# A nanobody against a DUF2513 domain-containing protein

The target is a DUF2513 domain-containing protein from Gammaproteobacteria.

Target sequence: MKIDHDYLKGLLEAFEDSGEPQTNIKLLLAQGYDYRTPEFLFHMRLLADRYLISRTNGGMGFGFSEASDSGGSWAVMPLRLTADGHDFLETMRNKEVWNTVKTGFKDASIGTLVDVSKRLFDGYVQKKIDGLLEQ

Starting nanobody: QVQLVESGGGLVQAGGSLRLSCAASGFTLPIKAMYWYRQAPGKEREWVAAIRLGSGSTEYADSVKGRFTISRDNAKNTVYLQMNSLKPEDTAVYYCYVYQGEDYWGQGTQVTVSA

A model of the two together, with the target as the first chain:
């Protein structure tokens, strides 16, 4: 399964939109992110692997337990967007940064997407800082 | 009273098209997303499509990508599933679904695709 960039951005936004300092798979389901789909599990694993999301208690995982066959089960647990997750989402909100990433790094790994997005976004932040310092 | 009412099912030949509707009523809070599921005889219910009402984004199961389109008419509080290039394996009862603190399922509409 390949990374769906719009899905990835939308899922991170759904974490932020909870209105509380945490969310869970039932709240995400209500927002259109069905935890029973393969796409959800795939993207949740990528986010967890890069520590962009975590459990609120600092524990490992996000509620999915694999079975010995091809099945698994979900437990509802409190999850949050980490500071690194918020930083990544901030870069995605820059339309030029994110469009460049989606077109120029379409098949890149999650780690490359995060790194490239940050580097491009830092360039925009530096220009803004330079402008403020020139007053 | 909360209701989800599906319509538009029927019998169609392979290669044909059908358009399903799901009318939602009685929800006291704004619905954030609506889903289509289907269940063939002897099989588990499977996800087909979703529409996220805040962003307008849509998502489809791999088995229906490029053939099915989910859409919404906000004025009627209704979602649609346009099903094109139908195959016999699309034969199932199709359900509309909302999660809002609880699971809300419609009664389903039968779609039968003959060879």
């Amino acid at each position: 399964m390949k990374i769906d960039h719009d899905y990835l951005k939308g899922l991170l936004e759904a974490f932020e939109d909870s209105g509380e300092p945490q969310t869970n798979i039932k709240l995400l389901l209500a927002q259109g992110y069905d935890y029973r789909t393969p796409e959800f599990l795939f993207h949740m694993r990528l986010l967890a692997d890069r520590y962009l999301i975590s459990r609120t208690n600092g524990g490992m995982g996000f509620g999915f337990s694999e079975a010995s066959d091809s099945g698994g089960s979900w437990a509802v647990m409190p999850l949050r967007l980490t500071a690194d997750g918020h930083d990544f989402l901030e870069t995605m909100r820059n339309k030029e940064v994110w469009n460049t990433v989606k077109t120029g790094f379409k098949d890149a790994s999650i780690g490359t997407l995060v790194d490239v997005s940050k580097r491009l976004f830092d360039g925009y932040v530096q220009k803004k800082i330079d402008g403020l310092l020139e007053q | 009273q909360v209701q989800l009412v599906e319509s538009g099912g029927g019998l169609v030949q392979a290669g044909g098209s059908l358009r399903l509707s799901c009318a939602a009523s009685g929800f006291t809070l704004p619905i954030k997303a609506m889903y289509w599921y289907r269940q063939a005889p002897g099989k588990e219910r499977e996800w087909v499509a979703a529409i996220r009402l805040g962003s307008g984004s849509t998502e489809y199961a791999d088995s229906v990508k490029g053939r099915f389109t989910i859409s919404r008419d906000n004025a009627k509080n209704t979602v649609y599933l346009q099903m094109n290039s139908l195959k016999p394996e699309d034969t199932a009862v199709y359900y509309c679904y909302v999660y809002q603190g609880e699971d809300y399922w419609g009664q389903g509409t039968q779609v039968t695709v003959s060879a």

All structures and binding outcomes here are a computer model's predictions, and none has been measured.

## The CDR loops and the target's K26 to D34 stretch

The first design swaps K to G at position 32, in CDR1, and ranks worse than the starting nanobody. The lysine rests against the target's Q31, whereas glycine only grazes A30 and Q31. A backbone hydrogen bond appears between binder A33 and target A30, but apparently does not make up for the missing side chain. The starting sequence remains the current lead.

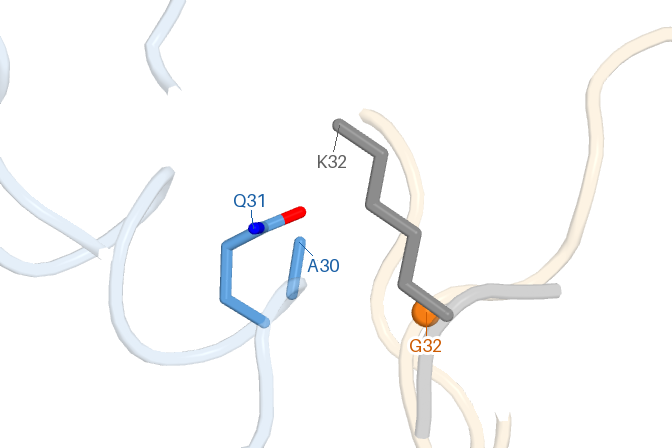
K to G at position 32 beside target A30 and Q31, with the old side chain in gray, the new one in orange and target residues in blue. Each close-up shows one of several predicted models, with close polar atoms joined by dashes; a bond that most other predictions lack is treated as absent in the text.

In CDR2, G to I at position 54 is predicted to be tolerated, with about the same ranking. Neither residue keeps a steady contact with the target, so the added hydrophobic bulk seems to have nothing to bury itself against. The current lead keeps its glycine.

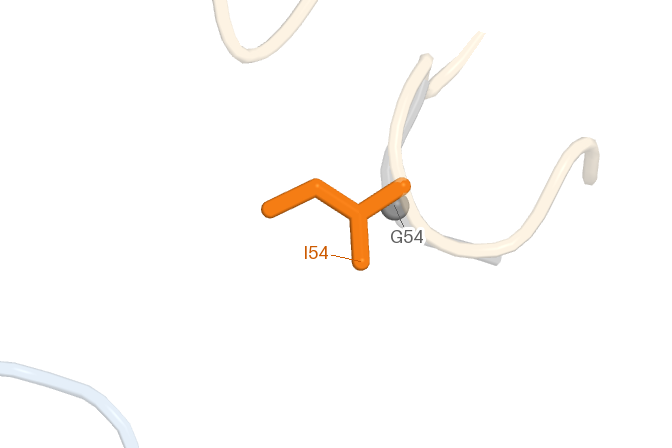
G to I at position 54, with no target residue near enough to be drawn.

With Y to D at position 99, in CDR3, the nanobody is expected to be a far weaker binder. The tyrosine lies across K26, L29 and A30 on a target helix, and the model cannot place the aspartate design with confidence. A short, charged side chain is probably a poor substitute for a ring that covers leucine, alanine and the hydrocarbon stem of lysine.

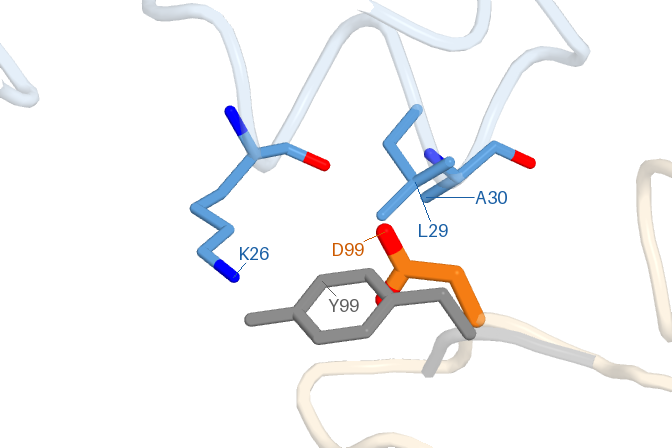
Y to D at position 99, laid onto the current lead's pose, with target K26, L29 and A30.

The next design pairs R to I at position 52, in CDR2, with Y to Q at position 97, in CDR3, and ranks far worse. In the current lead, R52 hydrogen-bonds to the backbone of target G32 and leans on G32 and Y33, while binder Y97 only brushes target L29 and R36. No reliable pose emerges for the new design. Isoleucine cannot supply the arginine's hydrogen bond, but this comparison does not separate the two swaps.

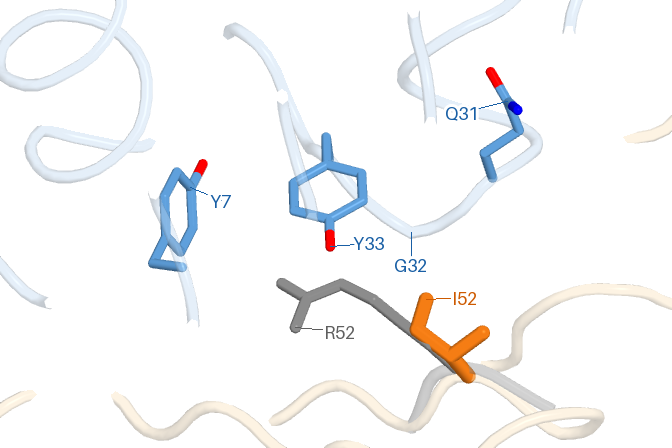
R to I at position 52, overlaid on the current lead's pose, with target Y7, Q31, G32 and Y33.

Combining Y to E at position 35, in CDR1, with E to Q at position 59, in CDR2, is predicted to be severely damaging. Binder Y35 hydrogen-bonds to the target backbone at L29, G32 and Y33 and packs against L29, G32 and D34, where a helix runs out into a loop. Binder E59 touches target Y7 and lies near target E39. The new complex is too uncertain to interpret. Losing so well connected a tyrosine is the likelier cause, although the glutamine could contribute.

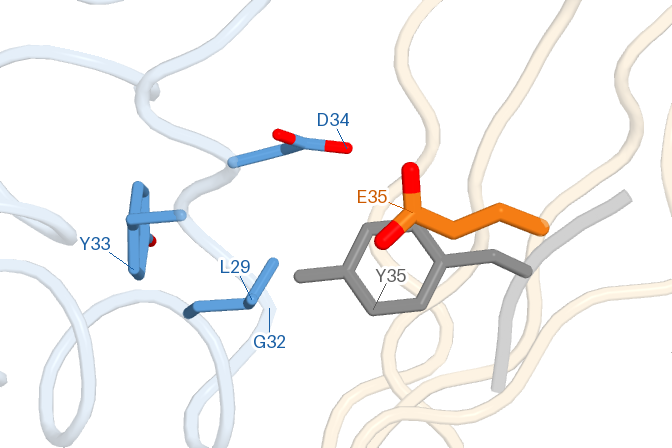
Y to E at position 35, with target L29, G32, Y33 and D34.

A design carrying M to V at position 34, in CDR1, and G to D at position 101, in CDR3, ranks better. Neither position holds a steady contact with the target before or after, but binder A33 now packs against target Q31. The β-branched valine next door may adjust CDR1, or the aspartate may restrain CDR3. The contacts do not show which swap matters, and both pass into the current lead.

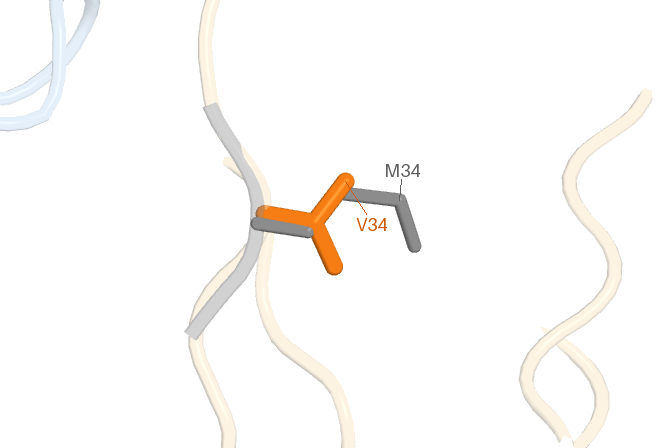
M to V at position 34, with no target residue close enough to appear.

Two CDR1 swaps, A to Y at position 33 and Y to Q at position 35, make the nanobody far less likely to bind, by the model. The small alanine sits against target Q31, and binder Y35 engages the backbone just beside it. With both replaced, no dependable binding arrangement is found. A ring at position 33 may crowd the target, and glutamine lacks the flat surface of Y35, so either or both could be responsible.

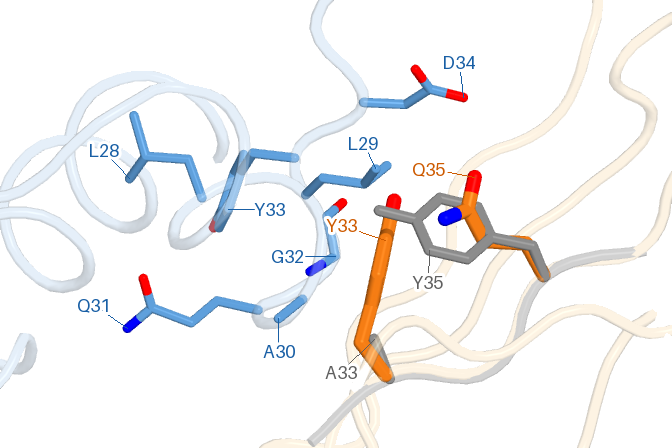
A to Y at position 33 and Y to Q at position 35, laid onto the current lead's pose, with target residues L28 through D34.

## CDR2 beside the target's Y7 and E39

On its own, E to V at position 59 is predicted to strengthen binding. The glutamate touches target Y7 but brings its negative charge close to target E39. Valine packs against both Y7 and Y33 of the target, so the gain plausibly comes from removing a repulsion and offering those rings a nonpolar partner.

The surrounding contacts change too. Binder W47, in the framework, adds packing with target Y7 and E39, and binder Y35 gains a hydrogen bond to the backbone of target D34. Binder Y37 loses its hydrogen bond to target R36, and binder R52 lets go of target G32. V59 joins the current lead.

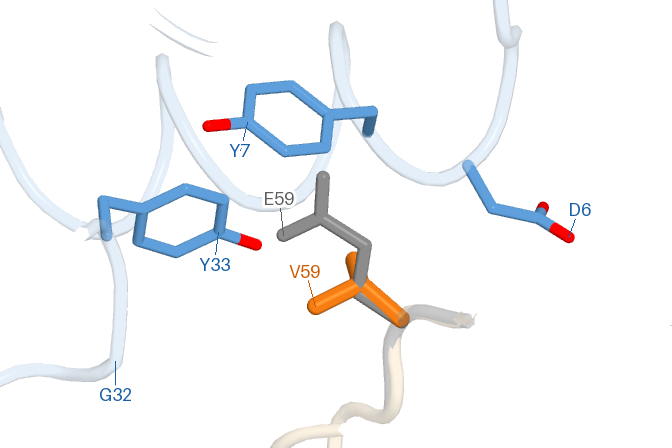
E to V at position 59, with the earlier binder laid onto the new pose beside target D6, Y7, G32 and Y33.

## CDR3 beside the target's R36 and L29

The CDR3 swap D to W at position 103 ranks far worse than this current lead. The aspartate forms a salt bridge with target R36, and the tryptophan design has no trustworthy pose. Removing the arginine's charge partner is a likely cause, and the bulky indole may also be hard to accommodate.

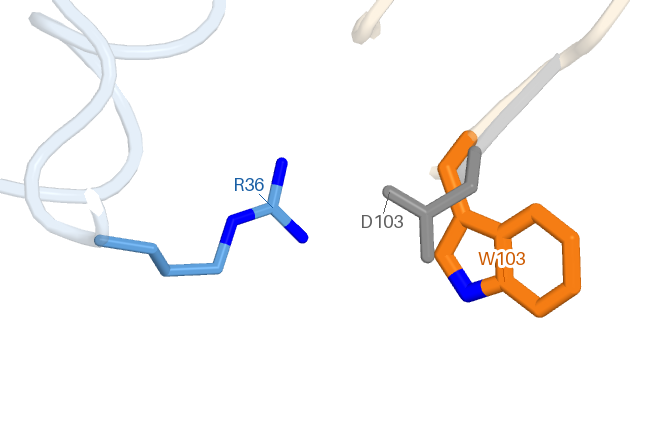
D to W at position 103, overlaid on the current lead's pose, with target R36.

Making T to N at position 58, in CDR2, together with Y to P at position 99 is predicted to weaken binding greatly. The threonine skims target D6, while asparagine makes no lasting contact. Proline reaches only target L29, leaving K26 and A30 uncovered. The pose also shifts: binder R52 returns to target G32 and Y33, binder Y35 loses its hydrogen bond to target D34, and binder W47 leaves target Y7 and T37. Reduced coverage of the helix may drive the loss, though neither swap is tested alone.

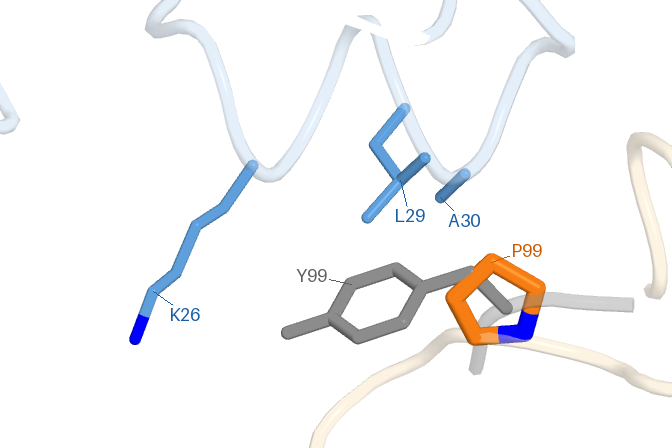
Y to P at position 99, with target K26, L29 and A30.

## The CDR loops along the target's helices

Swapping G to K at position 54 leaves the ranking essentially unchanged. Like glycine and isoleucine, lysine finds no steady partner on the target, which suggests that this position lies outside the interface. The swap is not carried forward.

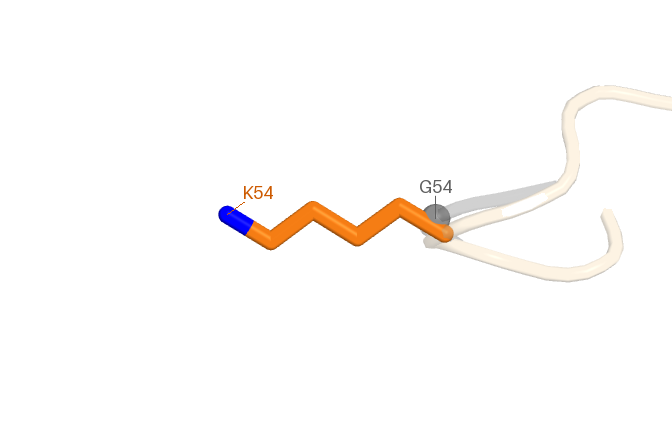
G to K at position 54, with no target residue within drawing distance.

A design with A to L at position 33 and V to F at position 59 is expected to be a much weaker binder. Both swaps enlarge a side chain that already touches the target, the alanine at Q31 and the valine at Y7 and Y33. The model fails to settle on a convincing complex. Overpacking is a reasonable inference, but it cannot be assigned to one site from this pair.

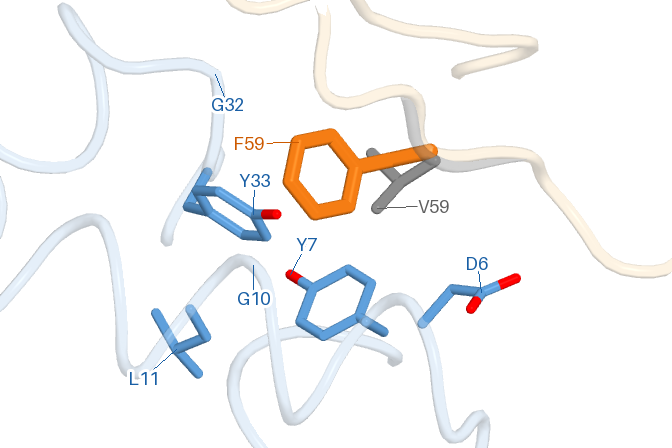
V to F at position 59, laid onto the current lead's pose, with target D6, Y7, G10, L11, G32 and Y33.

Y to R at position 99 is predicted to be highly damaging. The tyrosine's packing across target K26, L29 and A30 gives way to an uncertain pose. Arginine is long but has no aromatic ring, and it would bring positive charge toward K26. Since aspartate also fares badly here, the patch seems to favor a broad, neutral side chain over a charge of either sign.

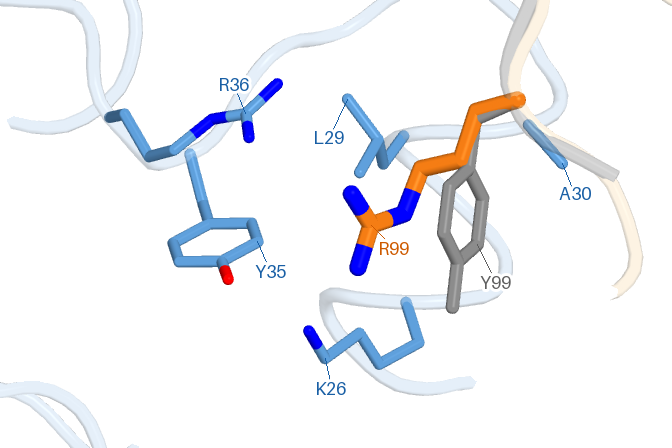
Y to R at position 99, overlaid on the current lead's pose, with the target's K26, L29, A30, Y35 and R36.

In CDR2, S to H at position 57 is predicted to be tolerated, ranking about level with the current lead. Serine makes only glancing contact with target G10, E13 and Y33. Histidine packs against target D6 and G10 and hydrogen-bonds to the D6 backbone and to Y33. These added contacts bring no clear benefit, perhaps because stripping water from polar groups costs as much as the new bonds return. Serine stays.

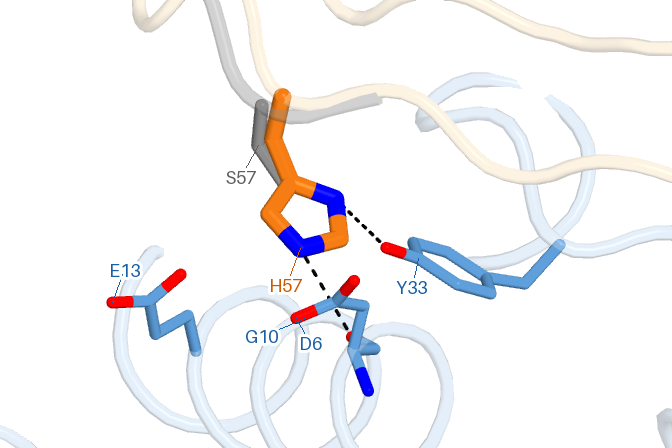
S to H at position 57, with target D6, G10, E13 and Y33.

## CDR2 and CDR1 around the target's Q31

Tried alone, R to I at position 52 ranks far worse. In the current lead, the arginine forms a salt bridge with target D17, hydrogen-bonds to the backbone of Q31, and lies against A14 and Q31. The isoleucine design cannot be placed reliably. Its shorter, nonpolar side chain offers neither charge nor a hydrogen-bond donor, and this swap may also have been enough to account for the earlier result with Y to Q at position 97.

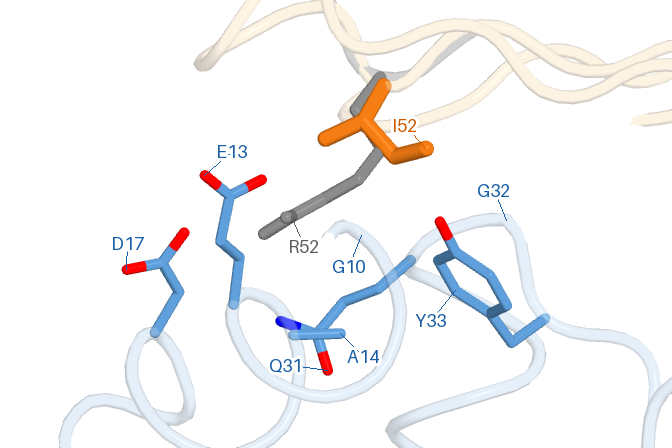
R to I at position 52, laid onto the current lead's pose, with target residues including A14, D17 and Q31.

With R to Y at position 52, the nanobody is much less likely to bind, by the model, and its pose is again in doubt. Tyrosine offers size and a hydroxyl group, but no positive charge for target D17. Taken with the isoleucine result, this suggests that the site depends on arginine's combination of reach and charge.

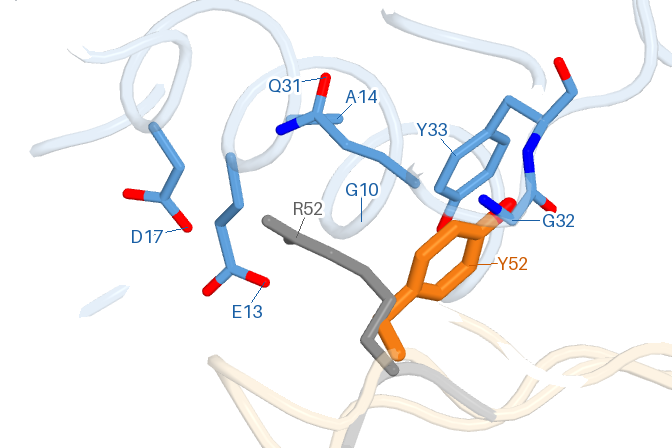
R to Y at position 52, overlaid on the current lead's pose, with target residues including E13, A14, D17 and Q31.

The single swap A to Q at position 33 is predicted to weaken binding sharply. Alanine fits against target Q31, whereas glutamine yields no credible complex. The simplest reading is that there is room for little more than a methyl group, which also fits the paired designs that put tyrosine or leucine here.

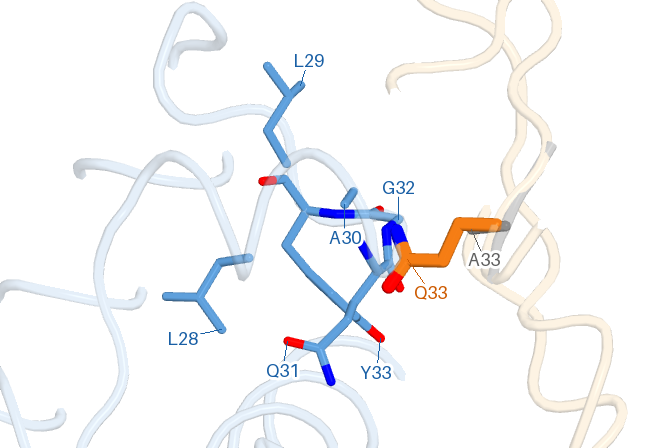
A to Q at position 33, laid onto the current lead's pose, with target residues L28 through Y33.

## The CDR3 tyrosines

Together, Y to W at position 97 and Y to H at position 99 rank far worse than the current lead. Binder Y97 hydrogen-bonds to target R36, while tryptophan packs against target L29 instead. Histidine at position 99 retains target L29 and A30 but misses K26. Elsewhere, binder Y37 regains its hydrogen bond to target R36, binder W47 loses target Y7, and binder D62 comes near the like-charged target E39. Aromatic character alone appears insufficient for this pair, though each swap's share of the loss is unknown.

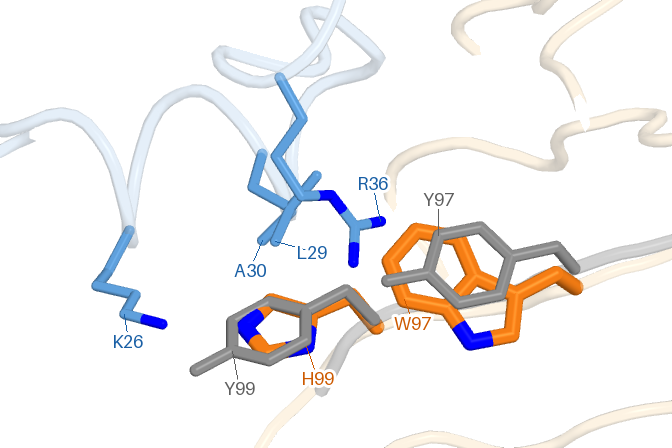
Y to W at position 97 and Y to H at position 99, with target K26, L29, A30 and R36.

## The whole interface

The best design overall carries M to V at position 34, E to V at position 59 and G to D at position 101. It ranks far better than the starting nanobody, and its interface is predicted with confidence.

Final nanobody: QVQLVESGGGLVQAGGSLRLSCAASGFTLPIKAVYWYRQAPGKEREWVAAIRLGSGSTVYADSVKGRFTISRDNAKNTVYLQMNSLKPEDTAVYYCYVYQDEDYWGQGTQVTVSA

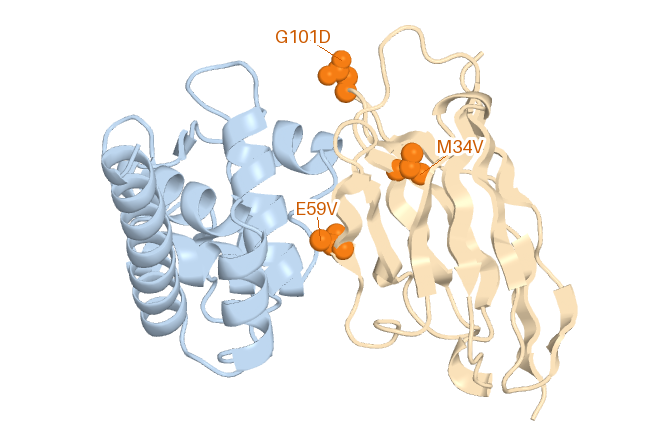
The final complex, with the target in pale blue, the binder in pale orange and the side chains that differ from the start as orange spheres.

The predictions favor a binder that fits closely around the target's K26 to R36 stretch. Tyrosine at position 35 hydrogen-bonds to the backbone there, and tyrosine at position 99 covers the helix. Lysine at position 32 and a small alanine at position 33 meet target Q31, while binder Y37 and Y97 hydrogen-bond to target D34 and R36, respectively.

Around this center, the model favors complementary charges: arginine at position 52 for target D17 and aspartate at position 103 for target R36. Framework K65 also pairs with target D4, though no swap tests it. Near target Y7 and Y33, a compact, nonpolar valine is preferred at position 59, alongside binder W47. Binder V34 and D101 are favored as a pair without steady contacts of their own, and positions 54 and 57 accept the swaps tried without gain.

The predictions argue against enlarging position 33, placing an acid at position 59 near target E39, removing the side chain at position 32 or the charges at positions 52 and 103, and giving up the tyrosine at position 99. The tyrosine at position 35 also looks worth keeping, although it is only ever replaced alongside another swap.